# Designing a minibinder for the sulfhydryl light chain from Myida

Target sequence: MAKTAVDALTDEDREELSQTFKLFDRDGDGFLTARELGDAMRAMAQHPTEQEIQELIKRPEGAADEGPHLTDFDAFLHIMAKRMTVPEPDDQLLEAFRVFDKEGTGIISAADLRQIVTTMGERLTDEEVEEMIKEADDDGDGQINYQEFTQMLISN

Starting binder: SEEERMRRIRRMIERLRRRIEEIRRMPPEEQEEGLEQALTKYIAINILAAPYRAKLRGELEELGREVMRLRDEIRRQ

All structures and binding outcomes here are computed predictions, not measurements.

## Step 1: p.Thr40Ala/p.Lys41Arg

The p.Thr40Ala/p.Lys41Arg variant is predicted to bind far more strongly than the starting binder. Both mutations lie in the binder's helix 2. Thr40 rests against the target's Phe100, while the smaller Ala40 meets both Phe100 and Met120. Lys41 only grazes the target's Thr119, whereas Arg41 lies along Met120 and Glu122 and forms a salt bridge with the latter.

The binder also repositions, and its Arg5, Gln37 and Ile47 gain contacts as a few others disappear. A closer fit and a new charge pair plausibly help, though neither mutation can be credited alone. This variant becomes the parent sequence.

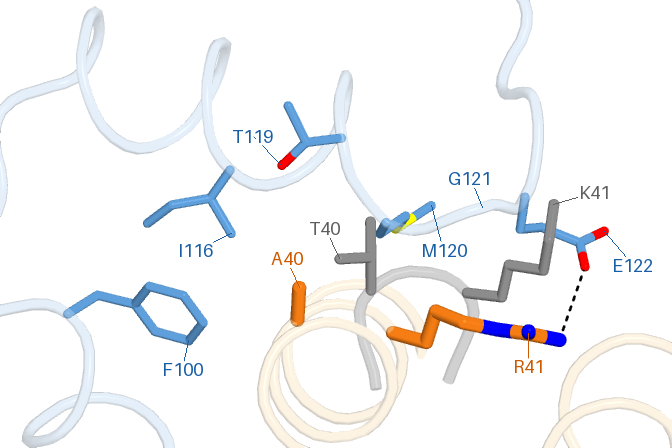
The p.Thr40Ala/p.Lys41Arg site with target Phe100, Met120 and Glu122, showing old side chains in gray, new ones in orange and target residues in blue. Only one of the repeated predictions is pictured each time, with dashes for its possible hydrogen bonds; some don't hold up in repeat predictions, and the text doesn't count them.

## Step 2: p.Tyr42Leu/p.Ile47Pro

Introduce p.Tyr42Leu/p.Ile47Pro and predicted binding declines. In helix 2, Tyr42 covers the target's Gln92, Leu93 and Ala96, which leucine hardly reaches. Ile47 sits among the target's Leu113, Met132, Glu135, Ala136 and Phe149. Proline keeps Met132 and Phe149 and adds Leu153, but loses the rest as the binder moves. Proline also lacks the backbone NH that a helix needs, so poorer packing and strain may both contribute. The parent stays.

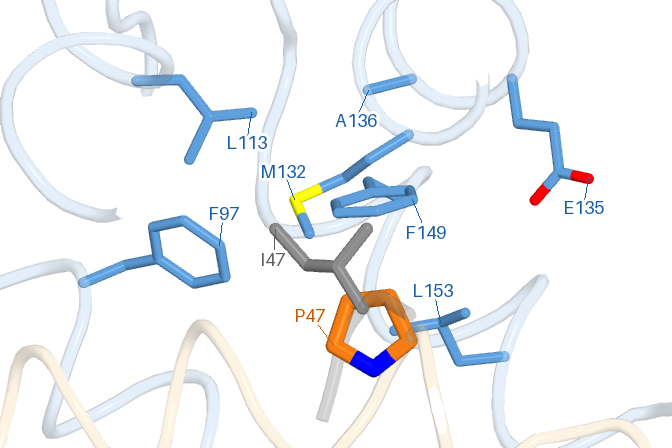
The p.Ile47Pro site with target Leu113, Met132, Phe149 and Leu153.

## Step 3: p.Met12Lys/p.Gly58Arg

Predicted affinity following p.Met12Lys/p.Gly58Arg is about unchanged. In helix 1, Met12 lies against the target's Glu122 and Leu124, while Lys12 instead pairs with Glu128. Meanwhile, the binder's Arg8 loses its salt bridge to Glu122, so gain and loss may cancel. Position 58, in helix 3, makes no lasting contact as either residue. Neither mutation is kept.

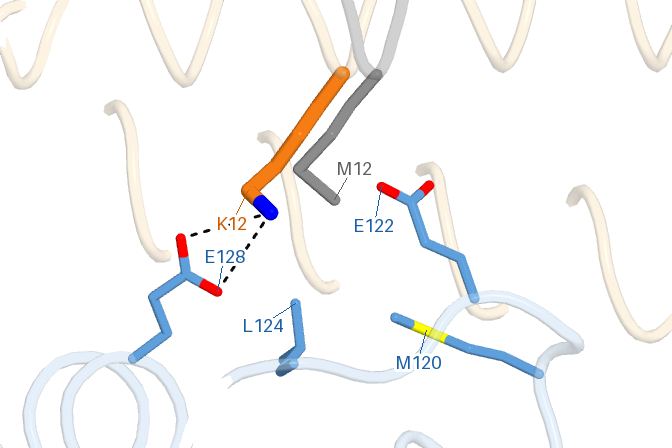
The p.Met12Lys site with target Glu122, Leu124 and Glu128.

## Step 4: p.Arg8Ala/p.Asn46Ala

Assessed for binding, p.Arg8Ala/p.Asn46Ala is predicted to be weaker than the parent sequence. Arg8, in helix 1, forms salt bridges with the target's Glu122 and Glu128 and a hydrogen bond to the Arg123 backbone. Alanine offers none of these. In helix 2, Ala46 retains Asn46's contact with the target's Leu93, making the lost arginine the likelier cause. The parent stays.

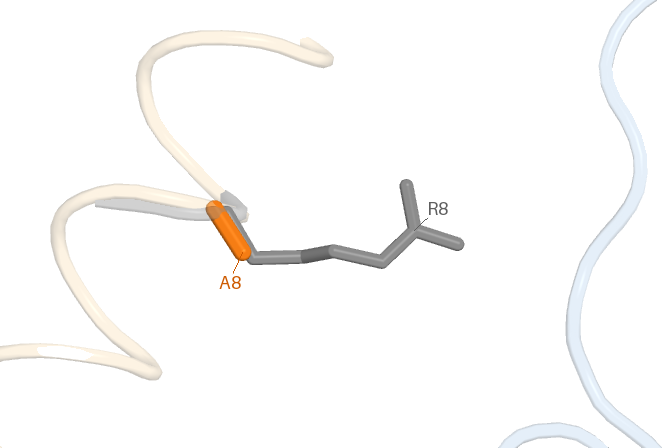
The p.Arg8Ala site, with the old binder overlaid on the new pose and no target residue near enough to draw.

## Step 5: p.Met12Lys/p.Asp72Glu

Introduce p.Met12Lys/p.Asp72Glu and predicted binding improves. Lys12 again trades methionine's packing for a salt bridge with the target's Glu128, and the binder's Arg8 again releases Glu122. In helix 3, Asp72 has no persistent partner, while the longer Glu72 just reaches the target's Arg83 and Thr85.

Comparison with step 3 hints that Glu72 matters, perhaps through attraction to Arg83. However, it is never tested alone, and such faint contacts explain little. Both mutations enter the parent sequence.

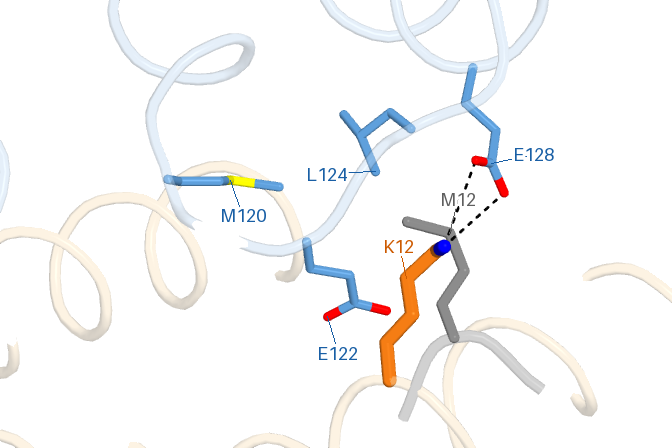
The p.Met12Lys site with target Met120, Glu122, Leu124 and Glu128.

## Step 6: p.Leu48Asn/p.Gln77Lys

Predicted affinity following p.Leu48Asn/p.Gln77Lys is far lower. Leu48, in helix 2, nestles against the target's Glu128 and Met132, whereas polar Asn48 merely brushes Leu124. At the binder's C terminus, Lys77 loses glutamine's faint contact with the target's His47. Salt bridges from the binder's Arg5 and Lys12 also break, suggesting that Leu48 helps seat helix 1. The variant is dropped.

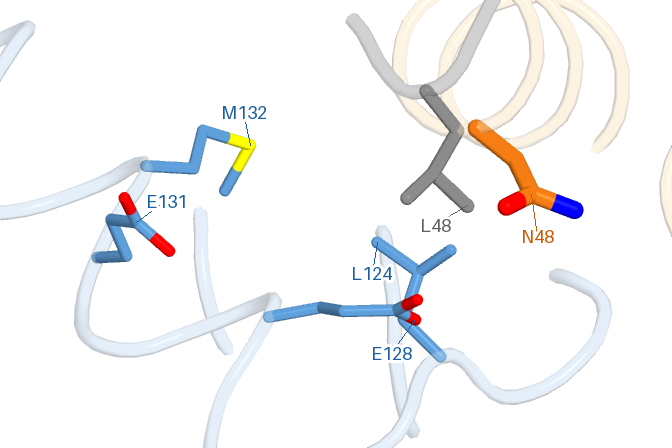
The p.Leu48Asn site with target Leu124, Glu128 and Met132.

## Step 7: p.Tyr42Ala/p.Arg57Gln

The p.Tyr42Ala/p.Arg57Gln variant is predicted to bind far less strongly than the parent. Alanine cannot replace the Tyr42 ring against the target's Leu93 and Ala96. In helix 3, Gln57 loses arginine's hydrogen bond to the target's Asn156 backbone. Both shorter side chains leave the interface, so either could be responsible. Neither is kept.

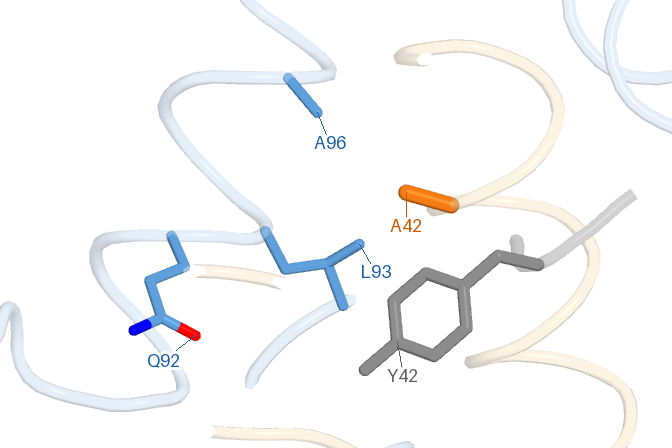
The p.Tyr42Ala site with target Gln92, Leu93 and Ala96.

## Step 8: p.Lys12Asn/p.Met68Arg

Introduce p.Lys12Asn/p.Met68Arg and modelled binding weakens. Neutral Asn12 reduces the salt bridge with the target's Glu128 to a hydrogen bond. Met68, in helix 3, fits against the target's Val86, Pro87, Gln92 and Ala96. Of these, Arg68 keeps only Gln92, though it pairs with Asp91. The binder shifts and its Arg41 loses Glu122. The new salt bridge apparently cannot repay these losses, and the parent stays.

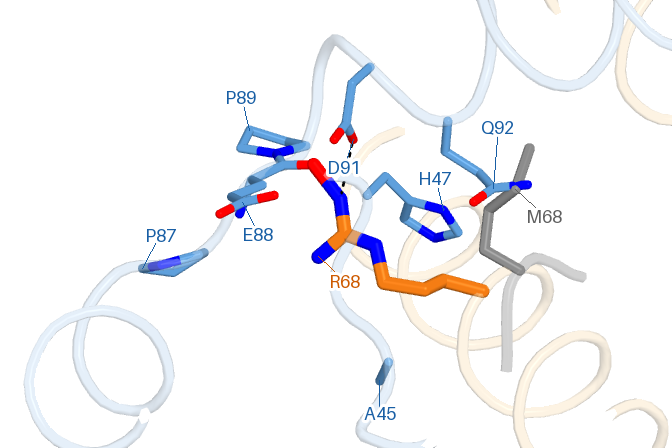
The p.Met68Arg site with target Pro87, Asp91 and Gln92.

## Step 9: p.Arg15Phe/p.Glu36Gly

Computed affinity following p.Arg15Phe/p.Glu36Gly is much lower. In helix 1, uncharged Phe15 cannot maintain arginine's salt bridge with the target's Glu122. In helix 2, Glu36 leans on the target's Phe100, which glycine scarcely touches. Glycine may also loosen the helix, consistent with the binder's Ala40 losing Phe100 too. The variant is dropped.

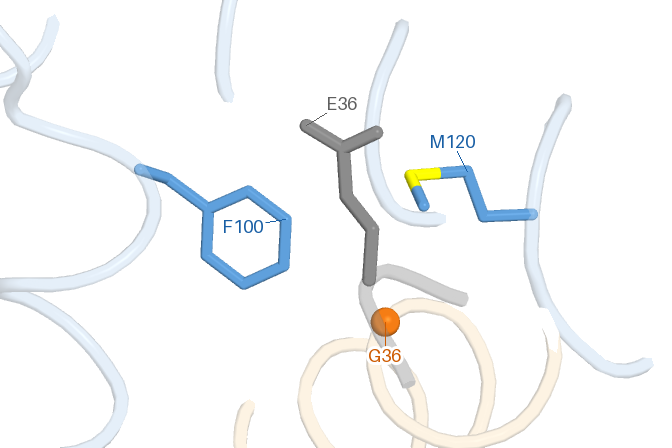
The p.Glu36Gly site with target Phe100 and Met120.

## Step 10: p.Gln37Thr/p.Asn46Leu

For p.Gln37Thr/p.Asn46Leu, the prediction is far weaker binding than the parent's. In helix 2, the shorter Thr37 nearly loses glutamine's contact with the target's Met120, while Leu46 still meets Leu93. The binder settles differently, pulling its Tyr42 off the target's Leu93 and Ala96. A more hydrophobic residue beside Leu93 thus guarantees no gain, and the parent stays.

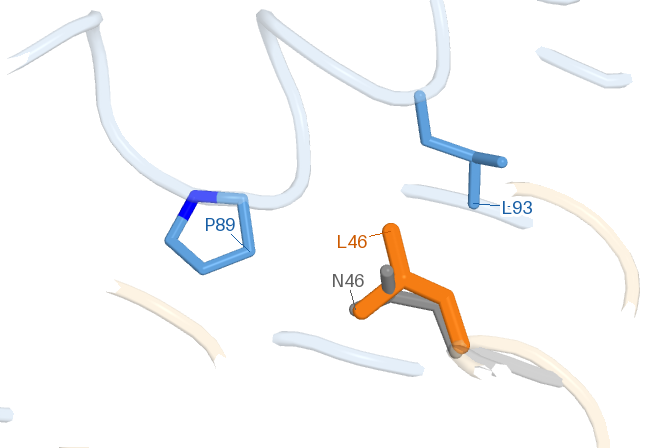
The p.Asn46Leu site with target Pro89 and Leu93, the old binder overlaid on the new pose.

## Step 11: p.Ile43Val/p.Arg76Ala

Introduce p.Ile43Val/p.Arg76Ala and expected binding declines. Ile43, central in helix 2, contacts the target's Ala96, Phe97 and Phe100. Valine is one carbon smaller and misses Phe100, probably underfilling this hydrophobic site. In the binder's tail, Ala76 also gives up arginine's contact with the target's Gln46. Neither mutation is kept.

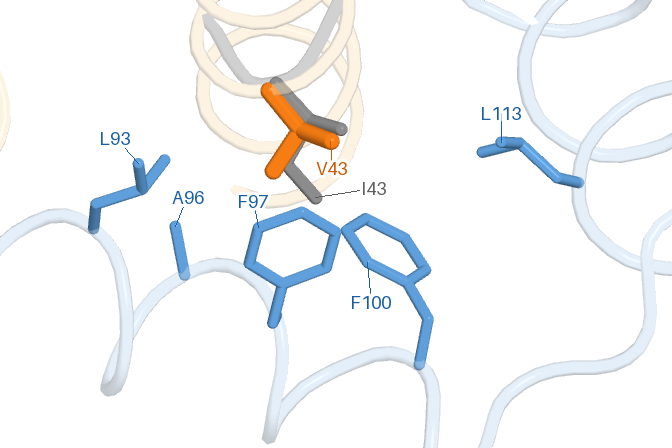
The p.Ile43Val site with target Ala96, Phe97 and Phe100.

## Step 12: p.Arg5Glu/p.Glu36Val

Predicted affinity following p.Arg5Glu/p.Glu36Val is lower. Arg5, in helix 1, pairs with the target's Glu127 and Glu131. Glu5 instead puts negative charge near the target's Glu128, and the binder's Lys12 loses its bridge there. Since Val36 preserves the contact with the target's Phe100, charge reversal is the more evident explanation. The parent stays.

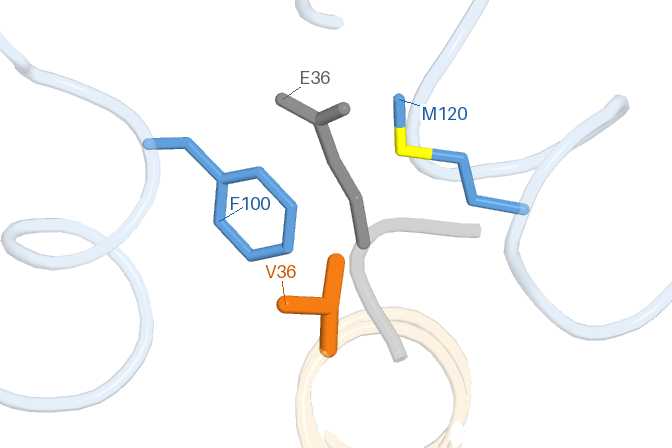
The p.Glu36Val site with target Phe100 and Met120.

## Step 13: p.Arg15Gly/p.Gln37Lys

The p.Arg15Gly/p.Gln37Lys variant is computed to bind far less strongly than the parent. Gly15 abandons the salt bridge with the target's Glu122 and may destabilize helix 1. Lys37 only skims the target's Met120, where glutamine rests firmly. Together with step 9, this suggests that Arg15 is valuable, without isolating it. The variant is dropped.

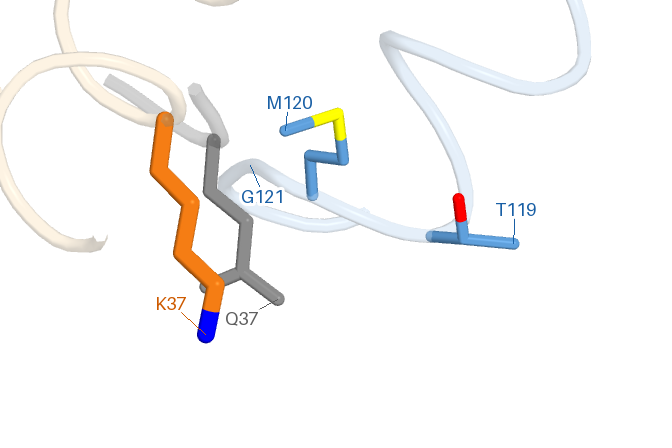
The p.Gln37Lys site with target Thr119, Met120 and Gly121.

## Step 14: p.Gln37Leu/p.Gly64Asn

Introduce p.Gln37Leu/p.Gly64Asn and predicted binding falls sharply. Leu37 retains the contact with the target's Met120. In helix 3, Gly64 is only just within reach of the target's Gln92, while Asn64 presses on Pro89 and Gln92. The binder's Tyr42 and Met68 both lose the target's Ala96, so the added side chain may act as a wedge. The parent stays.

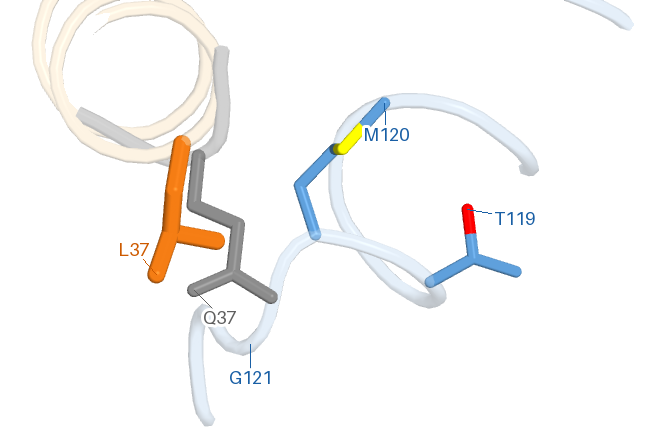
The p.Gln37Leu site with target Thr119, Met120 and Gly121.

## Step 15: p.Pro51Gly/p.Gln77Lys

Modelled affinity following p.Pro51Gly/p.Gln77Lys is far lower. Pro51, in the loop after helix 2, rests on the target's Glu135. Glycine loses this contact, and the binder's Ile47 loses Glu135 and Ala136, perhaps because the loop is more flexible. Lys77 again leaves the target's His47. It appears in step 6 too, so it cannot be assumed harmless. Neither mutation is kept.

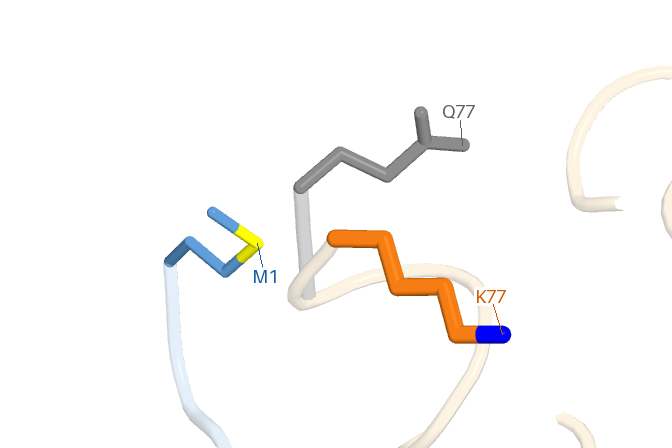
The p.Gln77Lys site with target Met1, the old binder overlaid on the new pose.

## Step 16: p.Tyr42Leu/p.Arg76Gln

Binding of p.Tyr42Leu/p.Arg76Gln is predicted to be much weaker than the parent's. Leu42 makes only glancing contact with the target's Leu93 and Ala96, and Gln76 loses the target's Gln46. As in steps 2 and 7, a smaller residue seems unable to match tyrosine's reach, although a second mutation is always present. The parent stays.

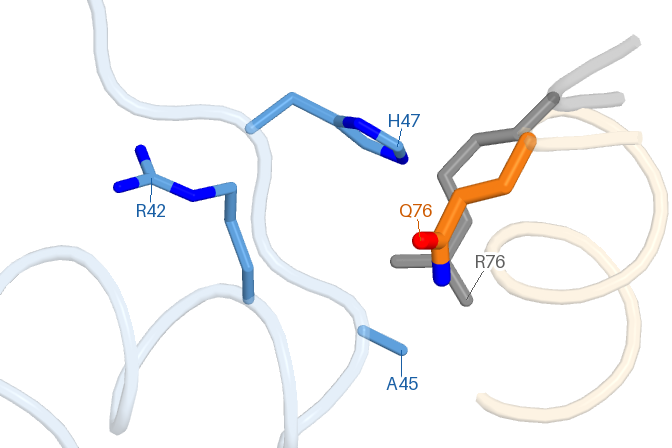
The p.Arg76Gln site with target Arg42, Ala45 and His47, the old binder overlaid on the new pose.

## Step 17: p.Arg5Met/p.Arg41Gln

Introduce p.Arg5Met/p.Arg41Gln and computed binding drops steeply. Met5 forfeits the salt bridges with the target's Glu127 and Glu131. Gln41 touches the target's Gly121 but loses Met120 and the bridge to Glu122. Removing positive charges from this acidic surface probably explains the decline. The variant is dropped.

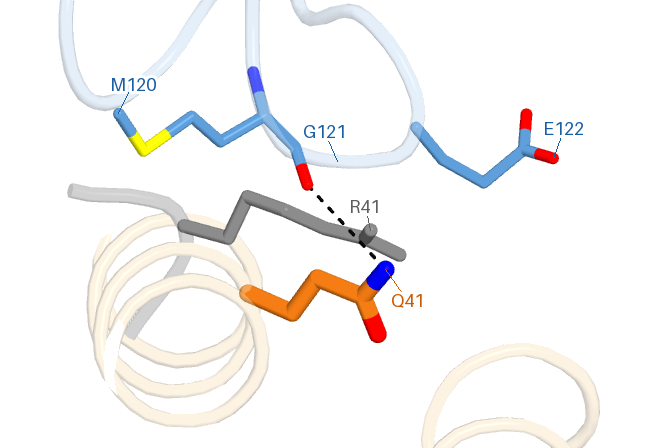
The p.Arg41Gln site with target Met120, Gly121 and Glu122.

## What the target wants from a binder

The best design is the step 5 variant, p.Met12Lys/p.Thr40Ala/p.Lys41Arg/p.Asp72Glu, which is predicted to bind far more strongly than the starting binder.

Final sequence: SEEERMRRIRRKIERLRRRIEEIRRMPPEEQEEGLEQALARYIAINILAAPYRAKLRGELEELGREVMRLREEIRRQ

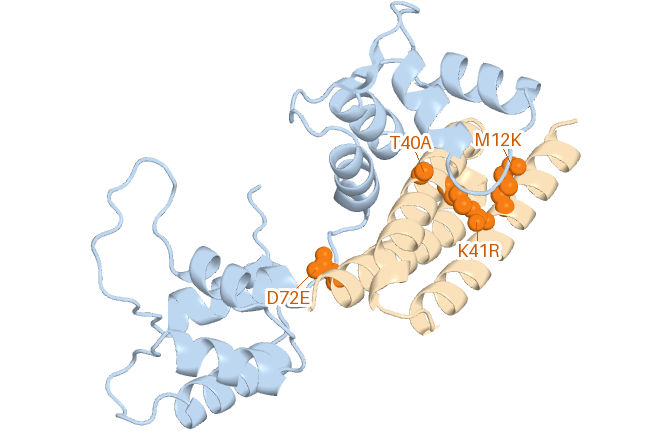
The final complex, with the target in pale blue, the binder in pale orange and side chains that differ from the start as orange spheres.

Because mutations come in pairs, preferences at single positions remain inferences. The predictions favor a well-fitted, largely hydrophobic helix 2. The binder's Leu39, Ile43 and small Ala40 meet the target's Phe100, and its large Tyr42 covers Leu93 and Ala96. Its Ile47 and Leu48 supply aliphatic bulk around the target's Met132, while Gln37 lies against Met120.

They also favor positive side chains at binder positions 5, 8, 12, 15 and 41, facing the target's Glu122, Glu127, Glu128 and Glu131. Beyond helix 2, they support a rigid Pro51, room at Gly64, a nonpolar Met68 and possibly the longer acid at 72.

The predictions argue against removing or reversing those positive charges, shrinking Tyr42 or Ile43, making position 48 polar, and placing glycine or proline in the contacting stretches of helices 1 and 2.